# Substitutions in an antibody Fv directed at a 4Fe-4S ferredoxin-type protein

Target, a bacterial 4Fe-4S ferredoxin-type domain-containing protein: MSLRKDDVFIAVELSDAVAGDPALGAKLDEVCPVGIFKGTESGADIVQENLDECVLCGLCYDAAPEGGVAVLKLYEDGAPLR

Starting Fv, with heavy (HC) and light (LC) chains each numbered sequentially: VH: EVQLVESGGGLVQPGGSLRLSCAASEFTISDYWMSWVRQAPGKGLEWVSVIFKKGQTLYADSVKGRFTISRDNSKNTLYLQMNSLRAEDTGVYYCARTEKLTFDYWGQGTLVTVSS VL: DIQMTQSPSSLSASVGDRVTITCQASQDIVRRLNWYQQKPGKAPKLLIFDASNLQTGVPSRFSASGSGTDFTFTISSLQPEDIATYYCHQGLIYPWTFGQGTRLEIK

The predicted pose of the binder on its target:
Amino acid sequence: MSLRKDDVFIAVELSDAVAGDPALGAKLDEVCPVGIFKGTESGADIVQENLDECVLCGLCYDAAPEGGVAVLKLYEDGAPLR
Amino acid sequence: EVQLVESGGGLVQPGGSLRLSCAASEFTISDYWMSWVRQAPGKGLEWVSVIFKKGQTLYADSVKGRFTISRDNSKNTLYLQMNSLRAEDTGVYYCARTEKLTFDYWGQGTLVTVSS
Amino acid sequence: DIQMTQSPSSLSASVGDRVTITCQASQDIVRRLNWYQQKPGKAPKLLIFDASNLQTGVPSRFSASGSGTDFTFTISSLQPEDIATYYCHQGLIYPWTFGQGTRLEIK
């Protein structure tokens, strides 16, 4: 299944393949300007307390394979950013 | 009181370069997001660039590839390196502190004029 | 990019008047809208953040409301020192955009 964290503003999802890939986790950690992703030895975590800092820039989408990451706008009924 | 003081503006020919500085006091710039916002003569405000706490940067499309935002934390100073300047880059450049995507403190600005 | 449209572009009013400026976003920005005042020859100053919250030190005659795409900024009783251009600004989706401004004059 996928890894997901929500706040009132957005939800962030990672596919199992991305969440379990330390190279992709490190890449996501590097590209997010507000620290939503944490690279780990086993893959990636989502830092829930930083979700409200998201600037909707889409850099995380660029760093992951298609379908590997989703930013969901909860204020628009969960519509994906891309 | 928080203060931001821009300097380095001036007259430059198209294709030229200029480096703007913004000295900050009463707060540590690496604890905040810092932005440049510009205003063409008689026109509205345009966000130009931001540097985040972690050091990542974003740019408006109109300046991407030509401008570089940076900072020197030891001098508590923000910079904007402007290359390949165009007439449409003419304006007052403001340094602004960013908190939760609002610009809560602004400098008084420095004028950049790009004219042949 | 999100377009921010202010109405009116300019207005004149008398001291003591109630002044209203509107701002419309081209898409839903929730409550991530800020209002700035720029007096002639001066830098902008933050008045209101997150649609309705007054910044510290801003007089209570200033207020604002709205969410989604439609936002309103009000001066309840216009004072001479309120001569300025007023800007709305969305702080939700990169790139962050300003309205075109509303120039306020005293009759």

All structures and binding changes described here are computational predictions, not measurements.

## HC F52N/L101H

By the model's reckoning, HC F52N/L101H binds more weakly than the running best, which is the starting Fv. HC F52 in CDR-H2 originally packs against target P33, V34 and V55, and HC L101 in CDR-H3 against V55. The variant docks differently: HC N52 meets target F9, while HC H101 hydrogen-bonds to D7 and D52 and touches V8. Removing two hydrophobic groups may release the original pose.

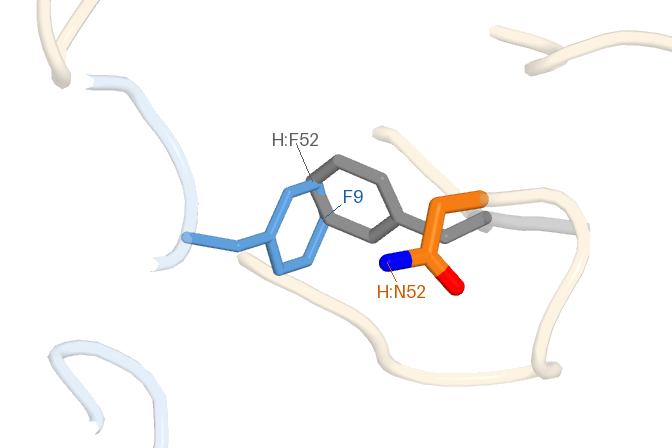
HC F52N near target F9, with the old binder overlaid on the new pose (old side chain gray, new orange, target residues blue). Here and below, any dashes link polar atoms that lie close in one sampled model; the description keeps to bonds found in a majority of the models.

## HC F52Y

The predicted effect of HC F52Y on affinity is strongly detrimental. Although only a hydroxyl is added, no reliable pose emerges. The nonpolar surface of target P33, V34 and V55 may offer that group neither room nor a partner.

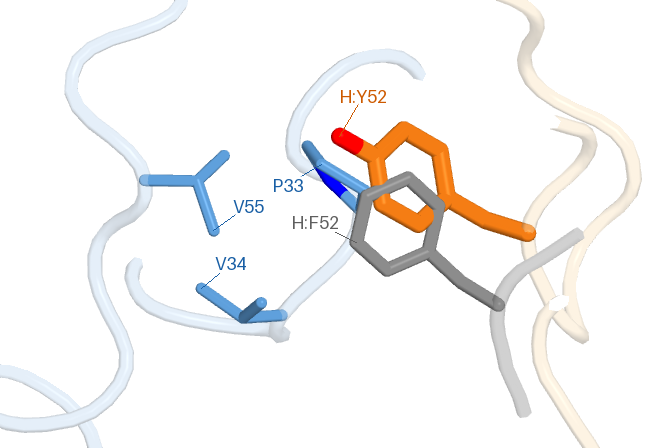
HC F52Y with target P33, V34 and V55.

## HC W33L/F52L

In short, HC W33L/F52L is predicted to be far worse. HC W33 in CDR-H1 shares target V34 and V55 with HC F52, and with both rings replaced the model cannot place the binder confidently. Leucine is hydrophobic but probably too small to reproduce their broad packing.

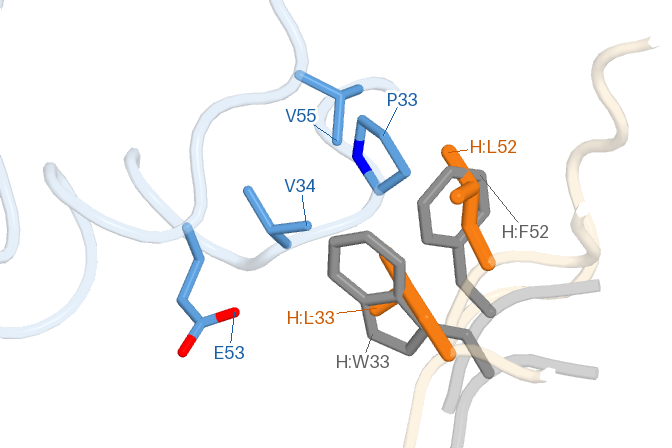
HC W33L/F52L with target P33, V34, E53 and V55.

## LC I93Y

The model rates LC I93Y about as good a binder as the running best. In CDR-L3, tyrosine keeps the isoleucine's contact with target L56, adds packing against K73 and Y75, and hydrogen-bonds to Y75 and E76. The added contacts do not explain the flat result, and isoleucine stays.

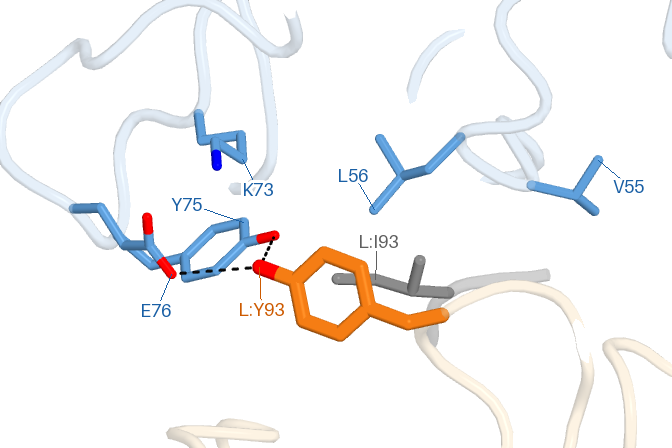
LC I93Y with target V55, L56, K73, Y75 and E76.

## HC L58Y/LC W96H

The expected effect of HC L58Y/LC W96H on affinity is severely detrimental. HC L58 in CDR-H2 rests on target C57 and LC W96 in CDR-L3 on V55, but the variant has no dependable pose. Crowding by tyrosine or lost packing from the smaller histidine could be responsible.

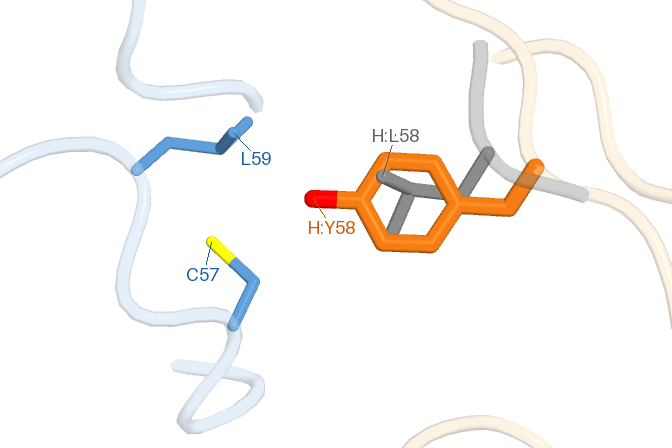
HC L58Y with target C57 and L59.

## HC Q56F/LC Y94F

In a word, the prediction for HC Q56F/LC Y94F is neutral. At HC 56 in CDR-H2, a hydrogen bond to the target E30 backbone and contact with P33 give way to packing against E30 and V31. LC F94 in CDR-L3 packs against target V55, which the tyrosine only grazes. These gains may be offset elsewhere, since HC F52 loses target V55, HC K54 its bond to C32, and LC L92 its contact with Y75.

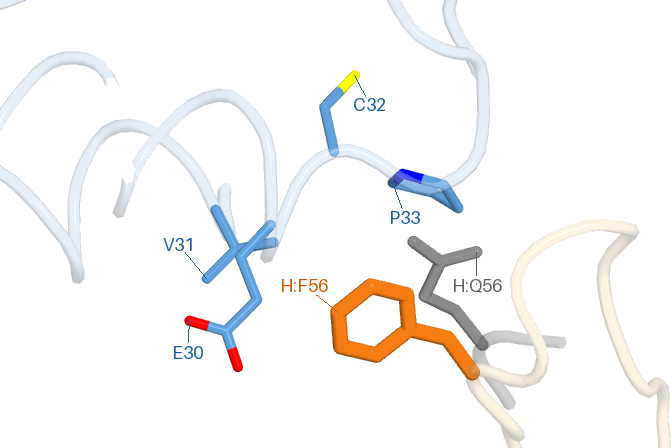
HC Q56F with target E30, V31, C32 and P33.

## HC D31S/Q56Y

HC D31S/Q56Y is modelled as a weaker binder than the running best, and its pose is uncertain. HC D31 in CDR-H1 has no persistent target contact, whereas HC Q56 engages target E30 and P33. Tyrosine is therefore the likelier cause, although the pair does not isolate it.

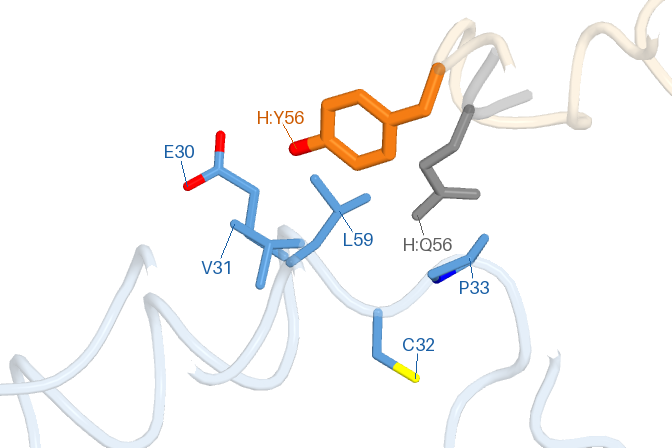
HC Q56Y with target E30, V31, C32, P33 and L59.

## HC K54R

The predicted effect of HC K54R on affinity is beneficial, and this candidate becomes the running best. Arginine in CDR-H2 keeps the lysine's hydrogen bonds to the backbone of target D29 and C32, and adds a salt bridge with D29 and packing against G35. Its guanidinium has several donors, which plausibly lets it serve backbone carbonyls and a carboxylate at once.

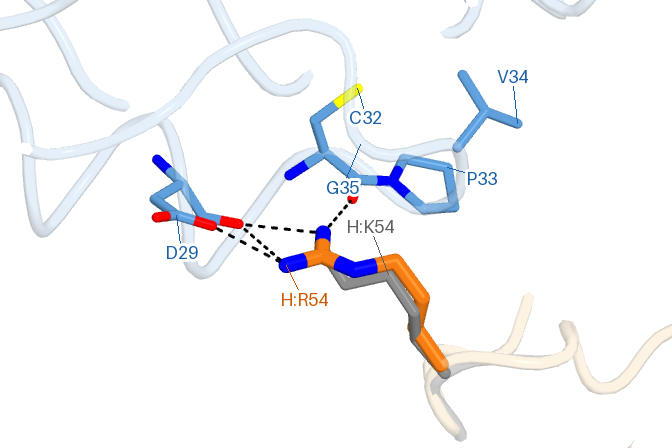
HC K54R with target D29, C32, P33, V34 and G35.

## HC Q56W/LC W96F

HC Q56W/LC W96F comes out far worse in the prediction. HC W56 bonds to the target E30 backbone and packs against E30, V31 and P33, while LC F96 retains the tryptophan's contact with V55. The contacts leave the loss unexplained, and either substitution could contribute.

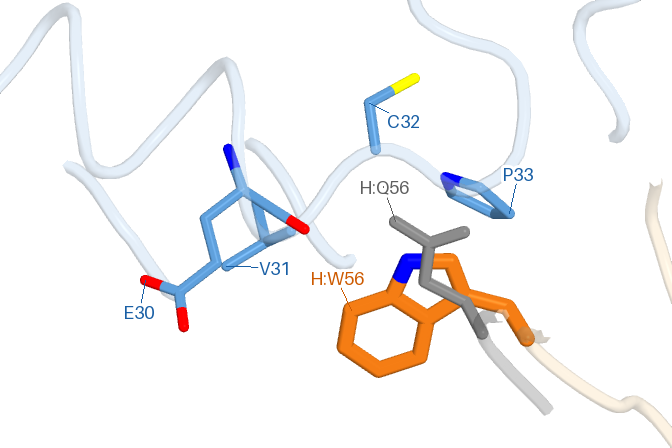
HC Q56W with target E30, V31, C32 and P33.

## HC L101K/LC R31Y

By the model's estimate, HC L101K/LC R31Y binds more strongly and becomes the running best. HC L101 now only brushes target V55, whereas lysine hydrogen-bonds to the D52 and C54 backbone and packs along E53, an acidic stretch that should suit a cation. In CDR-L1, LC R31 has no steady partner, but tyrosine packs against target F9.

HC W33 also gains target E53, and LC Y94 gains packing and a backbone-to-backbone hydrogen bond with V55. Both substitutions are carried forward, with their separate contributions unresolved.

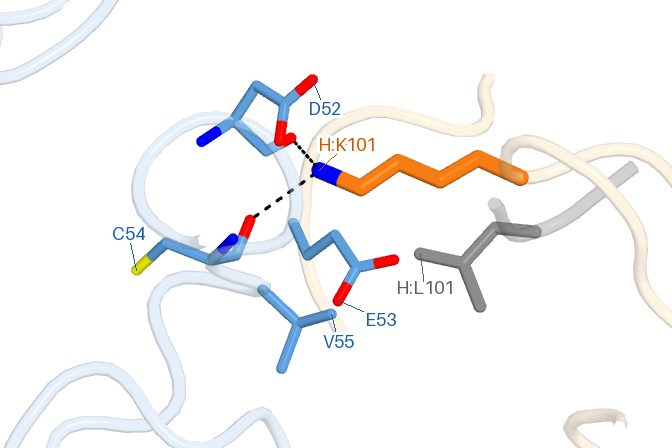
HC L101K with target D52, E53, C54 and V55.

## HC L58Y/LC Y94R

The computed effect of HC L58Y/LC Y94R on affinity is strongly detrimental, and no credible pose remains. Both original residues contact target C57, and LC Y94 also holds V55. Arginine may fit this nonpolar site poorly, but HC L58Y has now accompanied two losses of pose and is equally suspect.

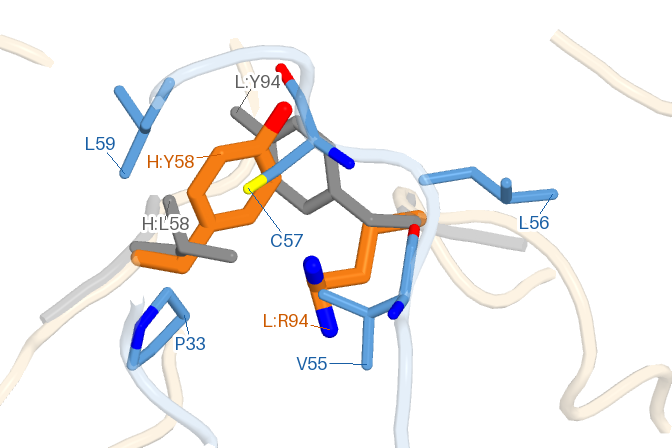
HC L58Y/LC Y94R, overlaid on the earlier design's pose, with target P33, V55, L56, C57 and L59.

## HC F52W/LC D28M

The prediction for HC F52W/LC D28M is, briefly, far worse. LC M28 in CDR-L1 contacts target Y75 as the aspartate does, while HC W52 keeps P33 and V55 but loses V34. Together with the earlier HC 52 variants, this suggests a site closely matched to phenylalanine, although the LC substitution may contribute.

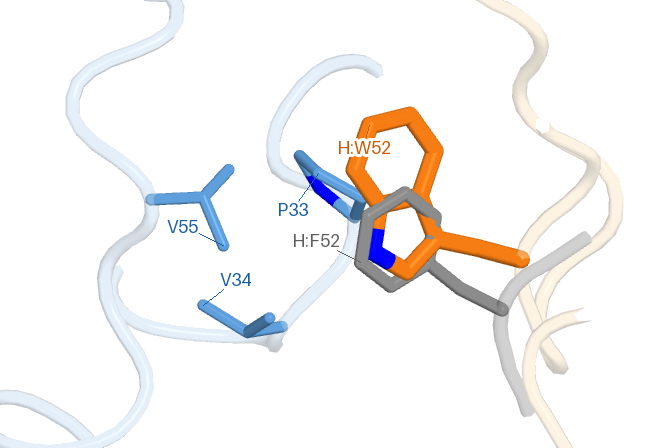
HC F52W with target P33, V34 and V55.

## HC R54N/LC Y94F

The model makes HC R54N/LC Y94F a much weaker binder than the running best. The short, neutral asparagine replaces the arginine's network with a hydrogen bond to the target E30 backbone. LC F94 still touches target V55 but loses the backbone bond and C57.

HC W33 loses target E53, and HC F52 loses V34 and V55. New contacts from HC Q56 to target V31 and L59, and from HC K101 to V55, apparently do not compensate. Because LC Y94F appeared in a neutral pair earlier, losing arginine is the more probable cause.

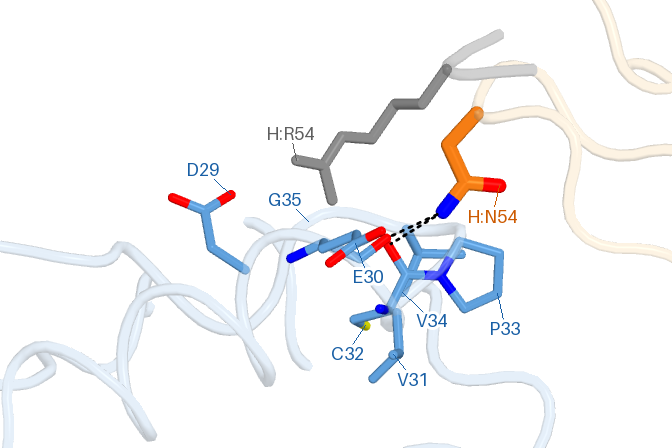
HC R54N with target D29 through G35.

## HC Q56Y

The expected effect of HC Q56Y alone on affinity is highly detrimental. Glutamine here just packs against target P33, and tyrosine adds V31 and a bond to the E30 backbone. LC R32 gains target F9, but LC Y94 loses its packing and backbone bond with V55. The ring may shift the binder, trading a central contact for peripheral ones.

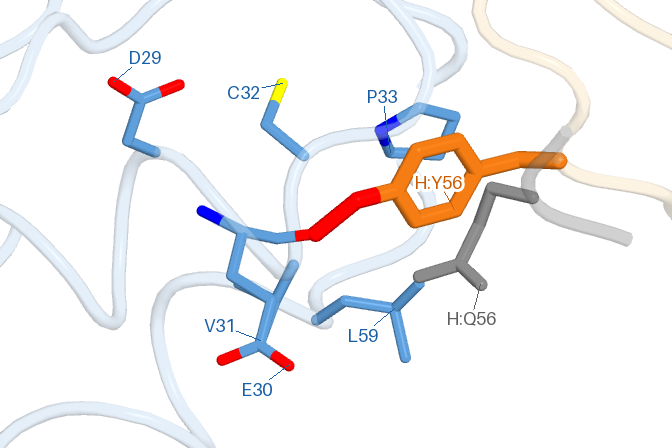
HC Q56Y with target D29 through P33, and L59.

## LC D28N/L92M

In a word, LC D28N/L92M is predicted to be better, and it becomes the running best. LC 28 and LC 92, in CDR-L3, contact target Y75 both before and after, and the only new contact joins HC R54 to V34. Removing a negative charge near an acidic target, or fitting flexible methionine against the ring, may help, but the contacts do not establish why.

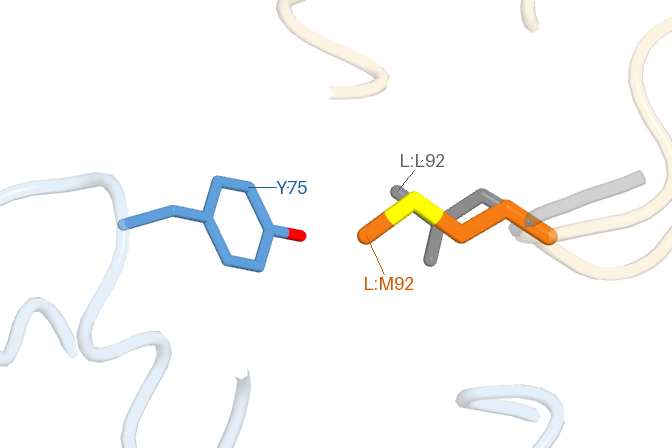
LC L92M with target Y75.

## LC W96Y

By the model's reckoning, LC W96Y binds more weakly than the running best. Tyrosine fails to maintain the tryptophan's contact with target V55. LC R32 gains a bond to the target D52 backbone, but LC N28 loses Y75, and LC Y94 loses C57 and its backbone bond to V55. The larger indole probably helps seat the light chain.

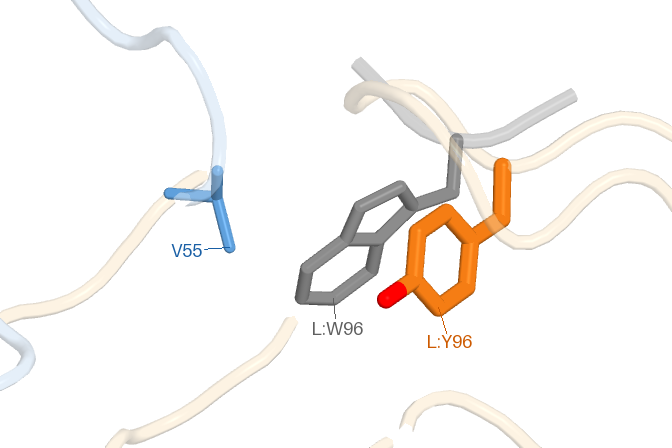
LC W96Y with target V55.

## The final design and what the target favors

The best design overall carries HC K54R/L101K and LC D28N/R31Y/L92M. It is predicted to bind far better than the starting Fv, with a confidently modelled interface.

Final sequence: VH: EVQLVESGGGLVQPGGSLRLSCAASEFTISDYWMSWVRQAPGKGLEWVSVIFKRGQTLYADSVKGRFTISRDNSKNTLYLQMNSLRAEDTGVYYCARTEKKTFDYWGQGTLVTVSS VL: DIQMTQSPSSLSASVGDRVTITCQASQNIVYRLNWYQQKPGKAPKLLIFDASNLQTGVPSRFSASGSGTDFTFTISSLQPEDIATYYCHQGMIYPWTFGQGTRLEIK

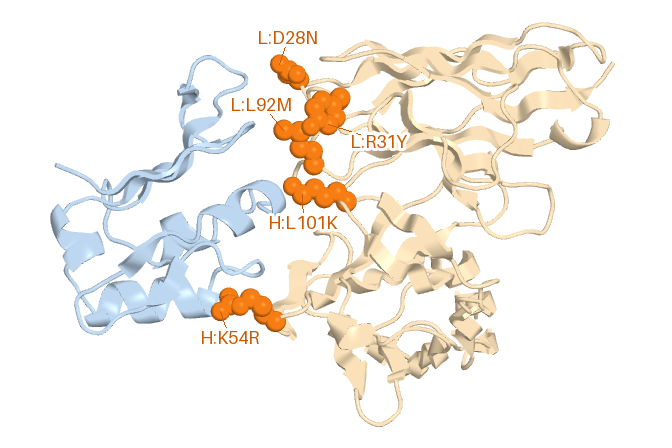
The final complex, with the target pale blue, the binder pale orange and side chains that differ from the start as orange spheres.

The predictions favor an aromatic core around the target loop residues P33, V34 and V55, supplied by HC W33 and F52 and LC Y94 and W96. The backbone bond from LC Y94 to target V55 appears worth preserving. Beside this core, they favor long cationic side chains that reach backbone carbonyls near acidic residues: arginine at HC 54 for target D29 and C32, and lysine at HC 101 for D52 and C54. Target F9 and Y75 take uncharged packing partners from LC N28, V30, Y31 and M92, though the evidence for LC 28, 31 and 92 and for HC 101 comes from paired substitutions.

The predictions argue against replacing HC F52, shrinking LC W96 or placing tyrosine at HC 56. Tryptophan at HC 56 and tyrosine at HC 58 are also suspect, although tested only in pairs. Extra peripheral contacts alone, as with LC I93Y, bring no assured gain in predicted affinity.